Interviewer: The target is a bacterial two-component system response regulator: MDIKRSLLIIDDEPSITKILEHFLKKDFNVIIKSDGSEGMLWLEEGNHADLIIADLHMPNLSGKEFLKVTKASNLYSEIPIIILSGSDESSERIQCLNLGADDFMVKPFNPMEVHAKINAILRRAKRYS

The starting binder is a nanobody: EVQLLESGGGEVQPGGSLRLSCAASGFTFSDSIMSWYRQAPGKQREWVSTITIKGTIAYAESVKGRFTISRDNAKNTLYLQMSSLRAEDTAVYYCAKIPSDSGRRRRRGDPKVYWGQGTLVTVKP

The predicted pose of the binder on its target:
């Protein structure tokens, strides 16, 4: 299985999505959606993601709401999720992790650090393949 | 034209039950992610529950175990069965259609979320 792993990135800020796509597209198939509802519809259409990066404060379906819906699903609950936030409020971070997020990162971020975190999470998530 | 018409609100005693309905028209209901929101006096609108196209259901922590969302695609109707009602559940309840149906691009001028008029639920002391 030499197919690139797929990343779903949900963020409405083009500067964020362009940076992440630029740094990640060499090693991953990158899918960009601008809000949580578009991300959820993409999954509901039968598309596959190996990991999701989602902004905490998205229009329509917020990051916390997106977490609750994906983690309640028999179809999506095992997909690892990294939450991105413009705020480093401890209560928000704790809530996201308790809702099932695999990591929480604050903007601005180092794209090389994001890449490293993705790889670490995917090594652990792929133990059963 | 997208239309969402809520009904079933009213006054109820604590511990009581109500069933809210949302009649939908003007779009393909079965291809839409649907949600309930509520707004209490003096507060911001808050998420209550979502049901997806494939039937995944999630609830706000404050209503989990007491409220049940469901949909009837044949009748184009979204439901919220509310039980064990408390004073803090007093609010106007809104049906919401989440945008971007079936991956289609949203047209310019389309709202980000389609809302109903709301139905008032009052839980009396």
């Amino acid at each position: 299985m030499d197919i690139k792993r797929s990343l779903l990135i949900i963020d409405d800020e083009p500067s964020i999505t362009k940076i992440l796509e630029h740094f990640l597209k060499k090693d991953f198939n990158v899918i960009i959606k601008s809000d949580g509802s578009e991300g959820m519809l993409w999954l509901e259409e039968g598309n596959h993601a190996d990991l999701i990066i989602a902004d905490l404060h998205m229009p329509n379906l917020s990051g916390k709401e997106f977490l609750k819906v994906t983690k309640a699903s028999n179809l999506y609950s095992e997909i690892p999720i990294i939450i991105l936030s413009g705020s480093d409020e401890s209560s928000e971070r704790i809530q996201c992790l308790n809702l099932g997020a695999d990591d929480f990162m604050v903007k601005p971020f180092n794209p090389m650090e994001v890449h490293a975190k993705i790889n670490a999470i995917l090594r652990r998530a792929k133990r059963y393949s | 034209e997208v239309q969402l018409l809520e009904s079933g609100g009213g006054e109820v005693q604590p511990g009581g039950s109500l069933r809210l309905s949302c009649a939908a028209s003007g779009f393909t209901f079965s291809d839409s992610i649907m949600s309930w929101y509520r707004q209490a006096p003096g507060k911001q609108r808050e998420w209550v529950s979502t049901i997806t196209i494939k039937g995944t259901i999630a609830y706000a922590e404050s209503v989990k175990g007491r409220f049940t969302i469901s949909r009837d695609n044949a009748k184009n109707t979204l439901y919220l069965q509310m039980s064990s009602l408390r004073a803090e559940d007093t609010a106007v309840y809104y049906c919401a259609k989440i945008p971007s149906d079936s991956g289609r691009r949203r047209r310019r001028g389309d709202p980000k979320v389609y809302w109903g008029q709301g139905t008032l639920v009052t839980v009396k002391p």

Where do they meet?

Designer: On a mostly helical face of the target, where nonpolar M40, L41 and V69 lie among acidic D35, E38, E44, E45 and E65. The nanobody uses its three loops, CDR1 to CDR3, while its framework W47 rests against target E65 and K68. Numbering is sequential along each chain, with no antibody scheme. All structures and binding changes here are computational predictions, not observations.

Interviewer: What does Y59D/S100E do?

Designer: Binder Y59 in CDR2 only grazes target K68, and S100 in CDR3 grazes target L41. The mutant is disfavored by the calculation, so the start remains the working design. Both contacts stay marginal. Extra negative charge may suit this acidic face poorly.

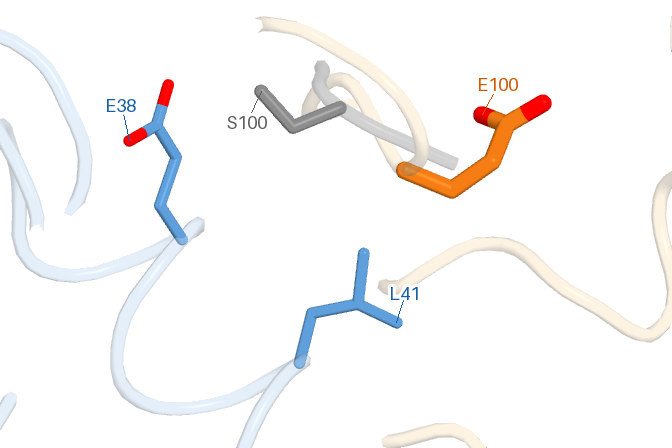
S100E is shown near target E38 and L41, with the old side chain gray, the new one orange and target residues blue. In every panel, a dashed line is a polar contact in that particular model; only those that persist from model to model count as bonds in the text.

Interviewer: And P99S/R106K?

Designer: Both are in CDR3, where P99 brushes target S37 and L41, and R106 forms a salt bridge with target D35. The pair is predicted to strengthen binding and enters the working design. S99 settles against S37 and L41, while K106 has no lasting contact. Removing proline may let the loop relax, though neither replacement is tested alone.

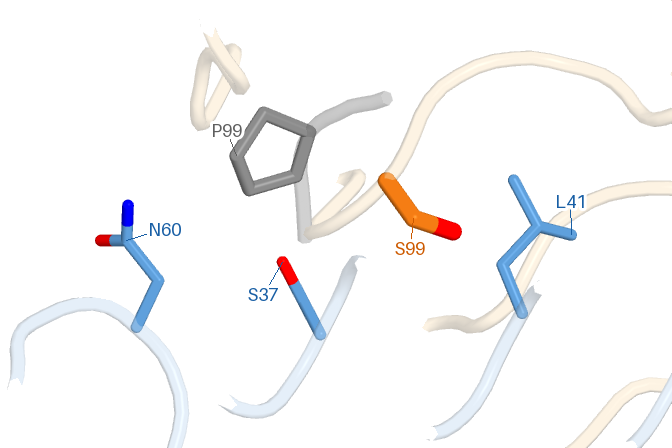
P99S is shown with target S37, L41 and N60.

Interviewer: What about I53Y?

Designer: I53 in CDR2 lies against target E44 and hydrogen-bonds to it through the backbone. Tyrosine is expected to hurt badly and is dropped. It still touches E44 but loses that bond, although binder K54 gains one to E44's backbone. The larger ring may shift the loop out of its preferred position.

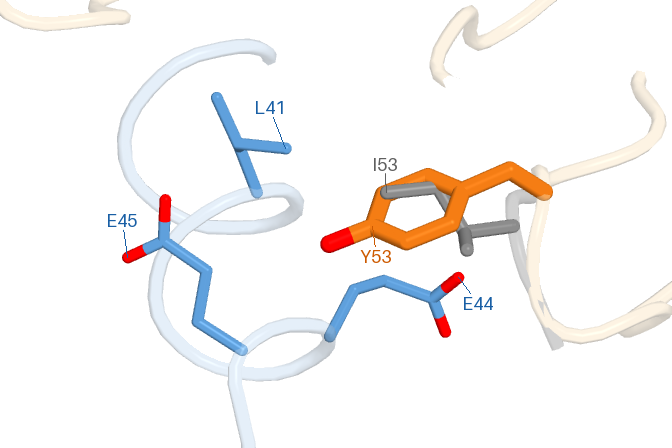
I53Y is shown with target L41, E44 and E45.

Interviewer: How does A58F/R105E fare?

Designer: A58 in CDR2 sits against target K68 and V69, while R105 in CDR3 has no stable partner. The calculation strongly disfavors this mutant, so it is set aside. It cannot be placed reliably on the target. Phenylalanine may overfill the alanine's space, and the charge reversal could also contribute.

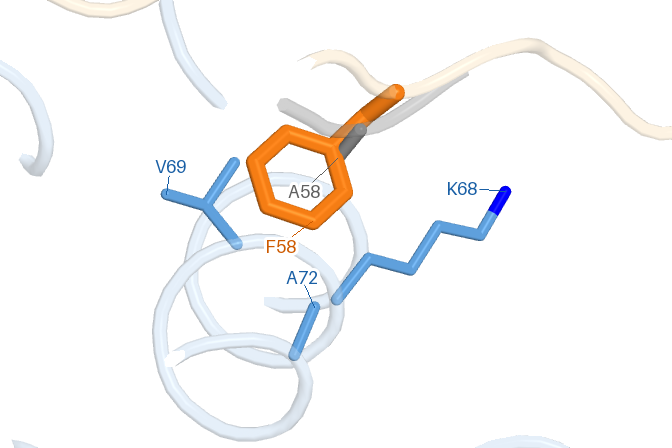
A58F is shown with target K68, V69 and A72.

Interviewer: What happens with I98L?

Designer: I98 in CDR3 contacts target S37 and L61, with a backbone hydrogen bond to S37. Leucine is favored by the calculation and joins the working design. It touches the same residues without the hydrogen bond. The contacts don't explain the gain, though leucine's different branching may fit more comfortably.

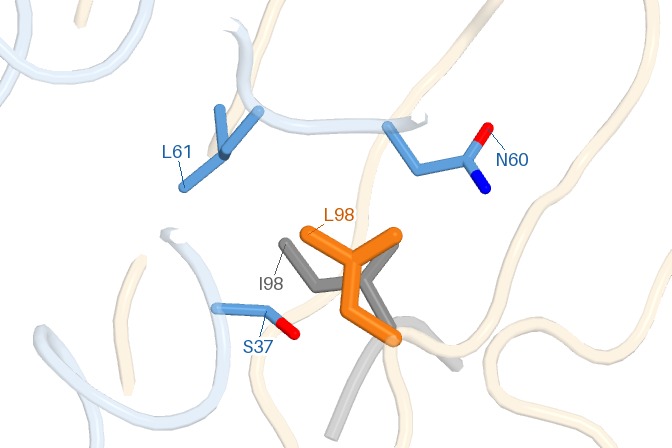
I98L is shown with target S37, N60 and L61.

Interviewer: And K112R?

Designer: K112 in CDR3 only skims target S34 and D35. Predicted binding is essentially unchanged, so lysine stays. Arginine adds a hydrogen bond to S34 and a salt bridge with D35, but these may only repay the cost of shedding water and immobilizing a long side chain.

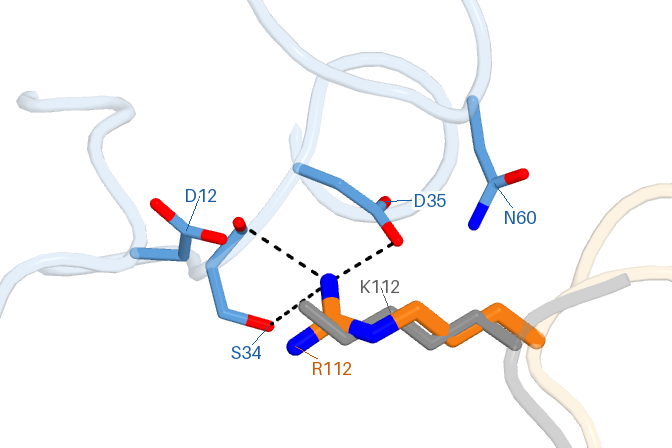
K112R is shown with target D12, S34, D35 and N60.

Interviewer: What comes of S99R/D101L?

Designer: In the working design's CDR3, S99 now has no persistent contact, and D101 grazes target L41. The pair is expected neither to help nor to hurt and is not kept. R99 forms a salt bridge with target D35 and lies against S37, E38 and L41. L101 meets target L41 and E45, and binder K112 also pairs with D35. A busier interface need not be a better one.

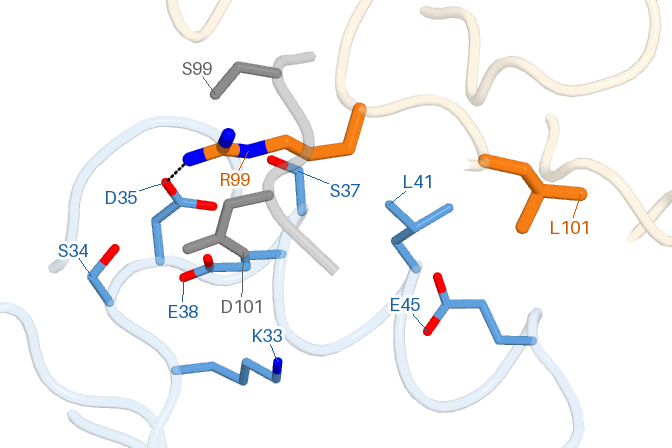
S99R/D101L is shown with target residues including D35, S37, E38, L41 and E45.

Interviewer: How about I33L?

Designer: I33 in CDR1 covers target M40 and L41. The calculation has no real preference, and isoleucine remains. Leucine keeps both contacts and reaches target S37, suggesting that a similarly sized nonpolar side chain serves this patch equally well.

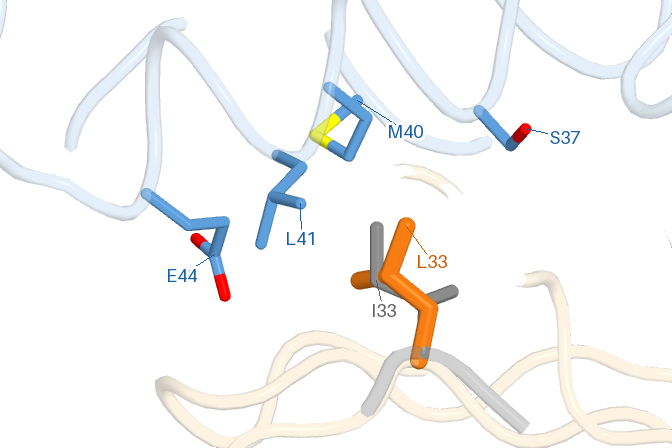
I33L is shown with target S37, M40, L41 and E44.

Interviewer: What does L98V/S100R do?

Designer: Binder L98 rests on target S37 and L61, while S100 hardly reaches target L41. This mutant is predicted to strengthen binding and becomes the working design. V98 makes a backbone hydrogen bond to S37. R100 lies along target E38 and L41 and forms salt bridges with E38 and E45. Elsewhere, binder framework Y37 gains hydrogen bonds to target N60 and E65, and the backbone of binder G103 bonds to E45, while binder I53 loses its packing against E44. Arginine plausibly complements the acidic helix, but the credit belongs to the pair.

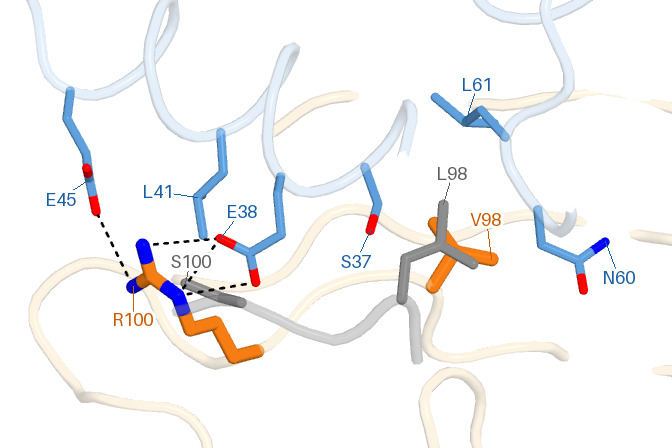
L98V/S100R is shown with target S37, E38, L41, E45, N60 and L61.

Interviewer: And D101F?

Designer: Binder D101 makes only glancing contact with target L41. Phenylalanine is predicted to weaken binding sharply and is not adopted. It finds no steady partner, and the hydrogen bonds from binder Y37 and V98 disappear, despite some new contacts from binder I53, V98 and K112. An aromatic ring here may rearrange CDR3 and disturb the wider interface.

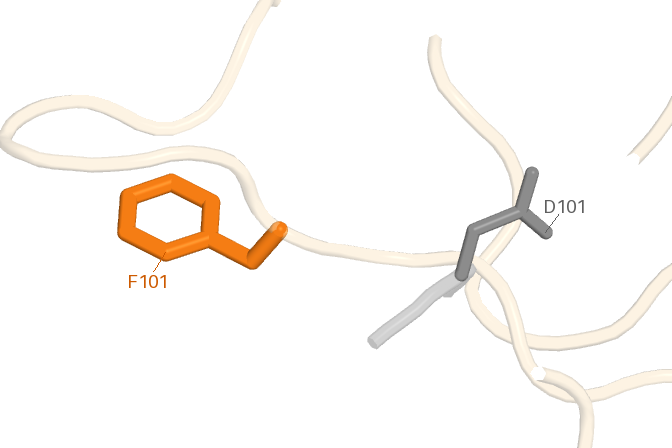
D101F is shown with the old binder laid onto the new pose and no target residue close enough to draw.

Interviewer: What about T52N/G103L?

Designer: T52 in CDR2 touches target M40 and E44 and hydrogen-bonds to E44. G103 in CDR3 bonds to target E45 through its backbone. The mutant is heavily disfavored by the calculation and discarded. No dependable arrangement of the complex emerges. Asparagine may lack threonine's compact fit, or leucine may prevent a turn that glycine allows.

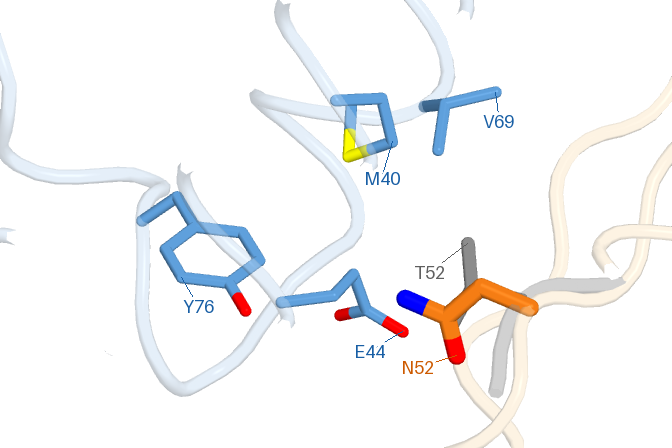
T52N is shown on the earlier design's pose, with target M40, E44, V69 and Y76.

Interviewer: How does T56Y/A58N fare?

Designer: In CDR2, T56 lies against target V69, A72 and S73, and A58 against K68 and V69. These replacements are expected to hurt greatly, so neither stays. The binder's placement becomes uncertain. Both side chains grow, perhaps crowding a close approach to the helix.

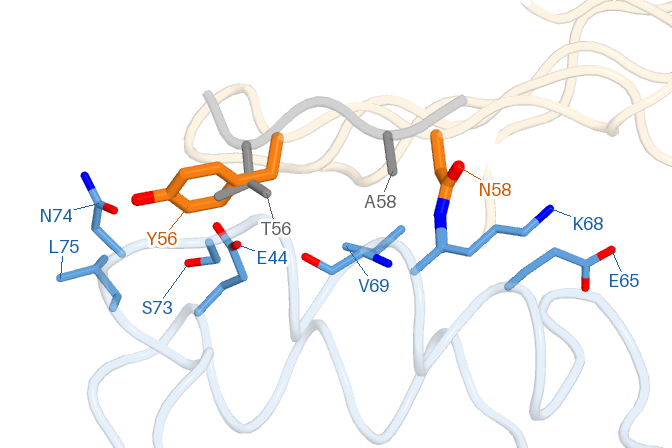
T56Y/A58N is shown with target residues including E65, K68, V69 and S73.

Interviewer: And T52R/V98T?

Designer: Binder T52 engages target M40 and E44, and V98's backbone bonds to target S37. Binding is predicted to weaken greatly, leaving the working design unchanged. There is no trustworthy structure to read contacts from. Arginine may be too long for position 52 despite the nearby acid, though the added polarity at 98 could matter too.

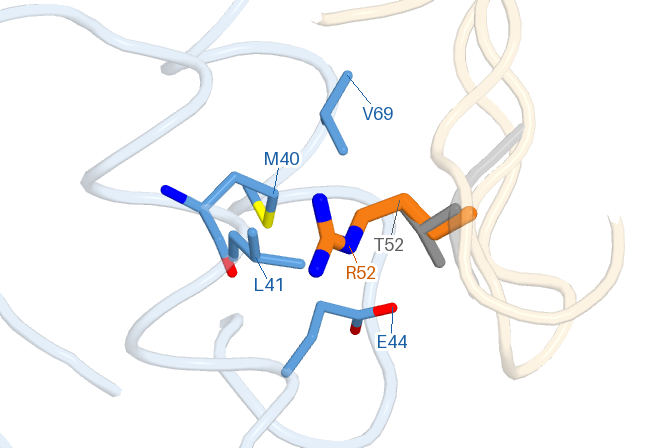
T52R is shown on the earlier design's pose, with target M40, L41, E44 and V69.

Interviewer: What happens with T52K/S99I?

Designer: Binder T52 has those same partners, while S99 lightly touches target S37 and L41. The calculation strongly disfavors the pair, and it is dropped. Again the complex is unresolved. The pattern suggests a snug site for threonine, although each of these mutants at 52 carries a second replacement.

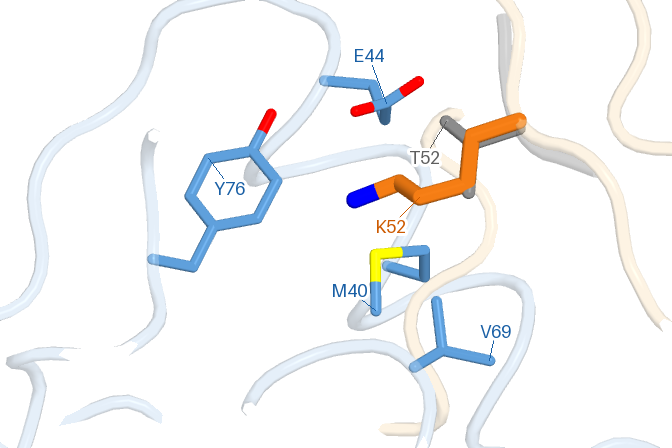
T52K is shown on the earlier design's pose, with target M40, E44, V69 and Y76.

Interviewer: How about I33W/V113E?

Designer: Binder I33 rests on target M40 and L41, and V113 in CDR3 on target N60. This mutant is expected to hurt severely and is left out. The model finds no convincing way to seat it. Tryptophan may be too bulky, while glutamate swaps a nonpolar contact for a charge facing an acidic target.

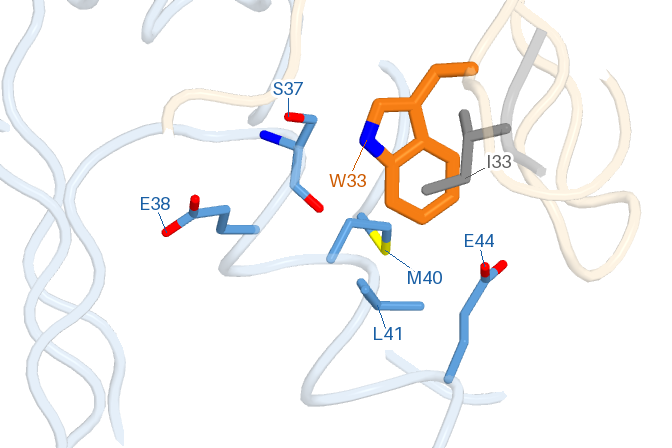
I33W is shown with target S37, E38, M40, L41 and E44.

Interviewer: What comes of T56V/R100S?

Designer: Binder T56 contacts target V69, A72 and S73, while R100 touches L41 and pairs with E38 and E45. Predicted binding stays about level, so the working design stands. Valine, shaped much like threonine, keeps the same contacts, and S100 hydrogen-bonds to E38 through both side chain and backbone. Binder Y37 loses its hydrogen bonds and K54 leaves target L75, but binder I53 and V98 gain contacts. The arginine's salt bridges thus seem dispensable, at least alongside V56.

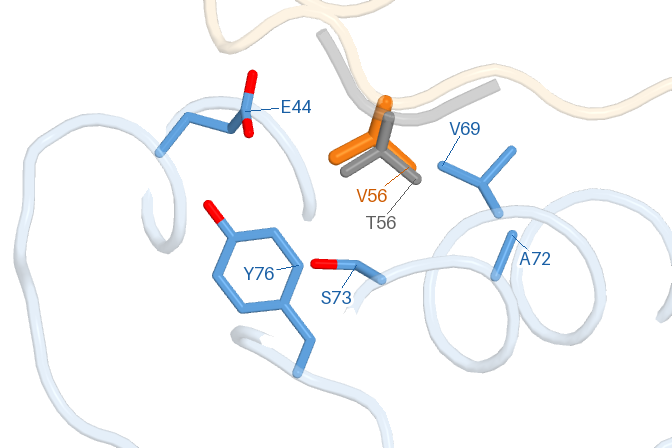
T56V is shown with target E44, V69, A72, S73 and Y76.

Interviewer: And I33F/R100A?

Designer: Binder I33 covers target M40 and L41, and R100 spans target E38, L41 and E45. The mutant is predicted to weaken binding substantially and is not kept. F33 retains its partners and adds target S37, but A100 makes no lasting contact. Binder T52 comes off M40, Y37 loses its bond to E65, and V98 its bond to S37. The ring may wedge the surfaces apart, while alanine lacks the polar side chain of arginine or serine.

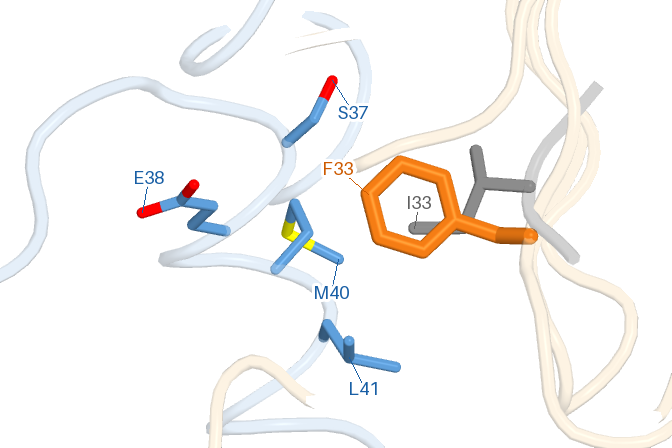
I33F is shown with target S37, E38, M40 and L41.

Interviewer: Which design ranks highest overall?

Designer: The calculation strongly favors I98V/P99S/S100R/R106K over the start, and it ranks highest: EVQLLESGGGEVQPGGSLRLSCAASGFTFSDSIMSWYRQAPGKQREWVSTITIKGTIAYAESVKGRFTISRDNAKNTLYLQMSSLRAEDTAVYYCAKVSRDSGRRKRRGDPKVYWGQGTLVTVKP

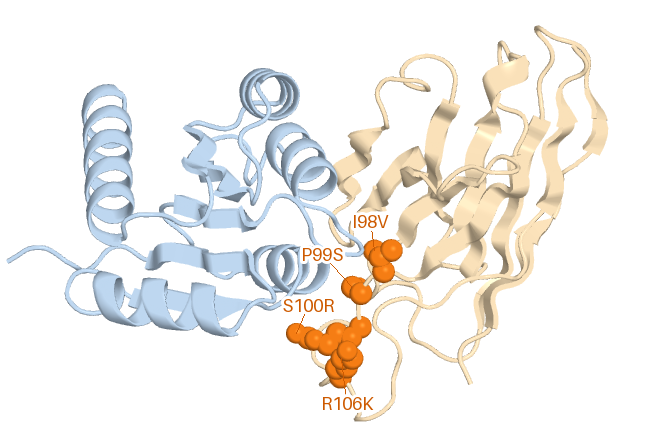
The final complex is shown with the target pale blue, the binder pale orange and side chains that differ from the start as orange spheres.

Interviewer: What does this target want from a binder?

Designer: The predictions favor compact side chains against its helices. That means isoleucine or leucine at binder position 33 over target M40 and L41, and threonine or valine at 56 and alanine at 58 beside target V69. Binder T52 and the backbones of I53 and K54 hold target E44, while binder Y37, W47, T50, V113 and W115 support the region around target N60, E65, K68 and V69.

In CDR3, they favor V98 and S99 with R100 facing target E38 and E45, although serine at 100 does comparably alongside V56. Binder S102 and G103 add hydrogen bonds to E45.

They argue against tyrosine at 53 and phenylalanine at 101. Less certainly, because the replacements come in pairs, they also disfavor aromatics at 33, larger side chains at 52, 56 and 58, and added negative charge near this acidic face.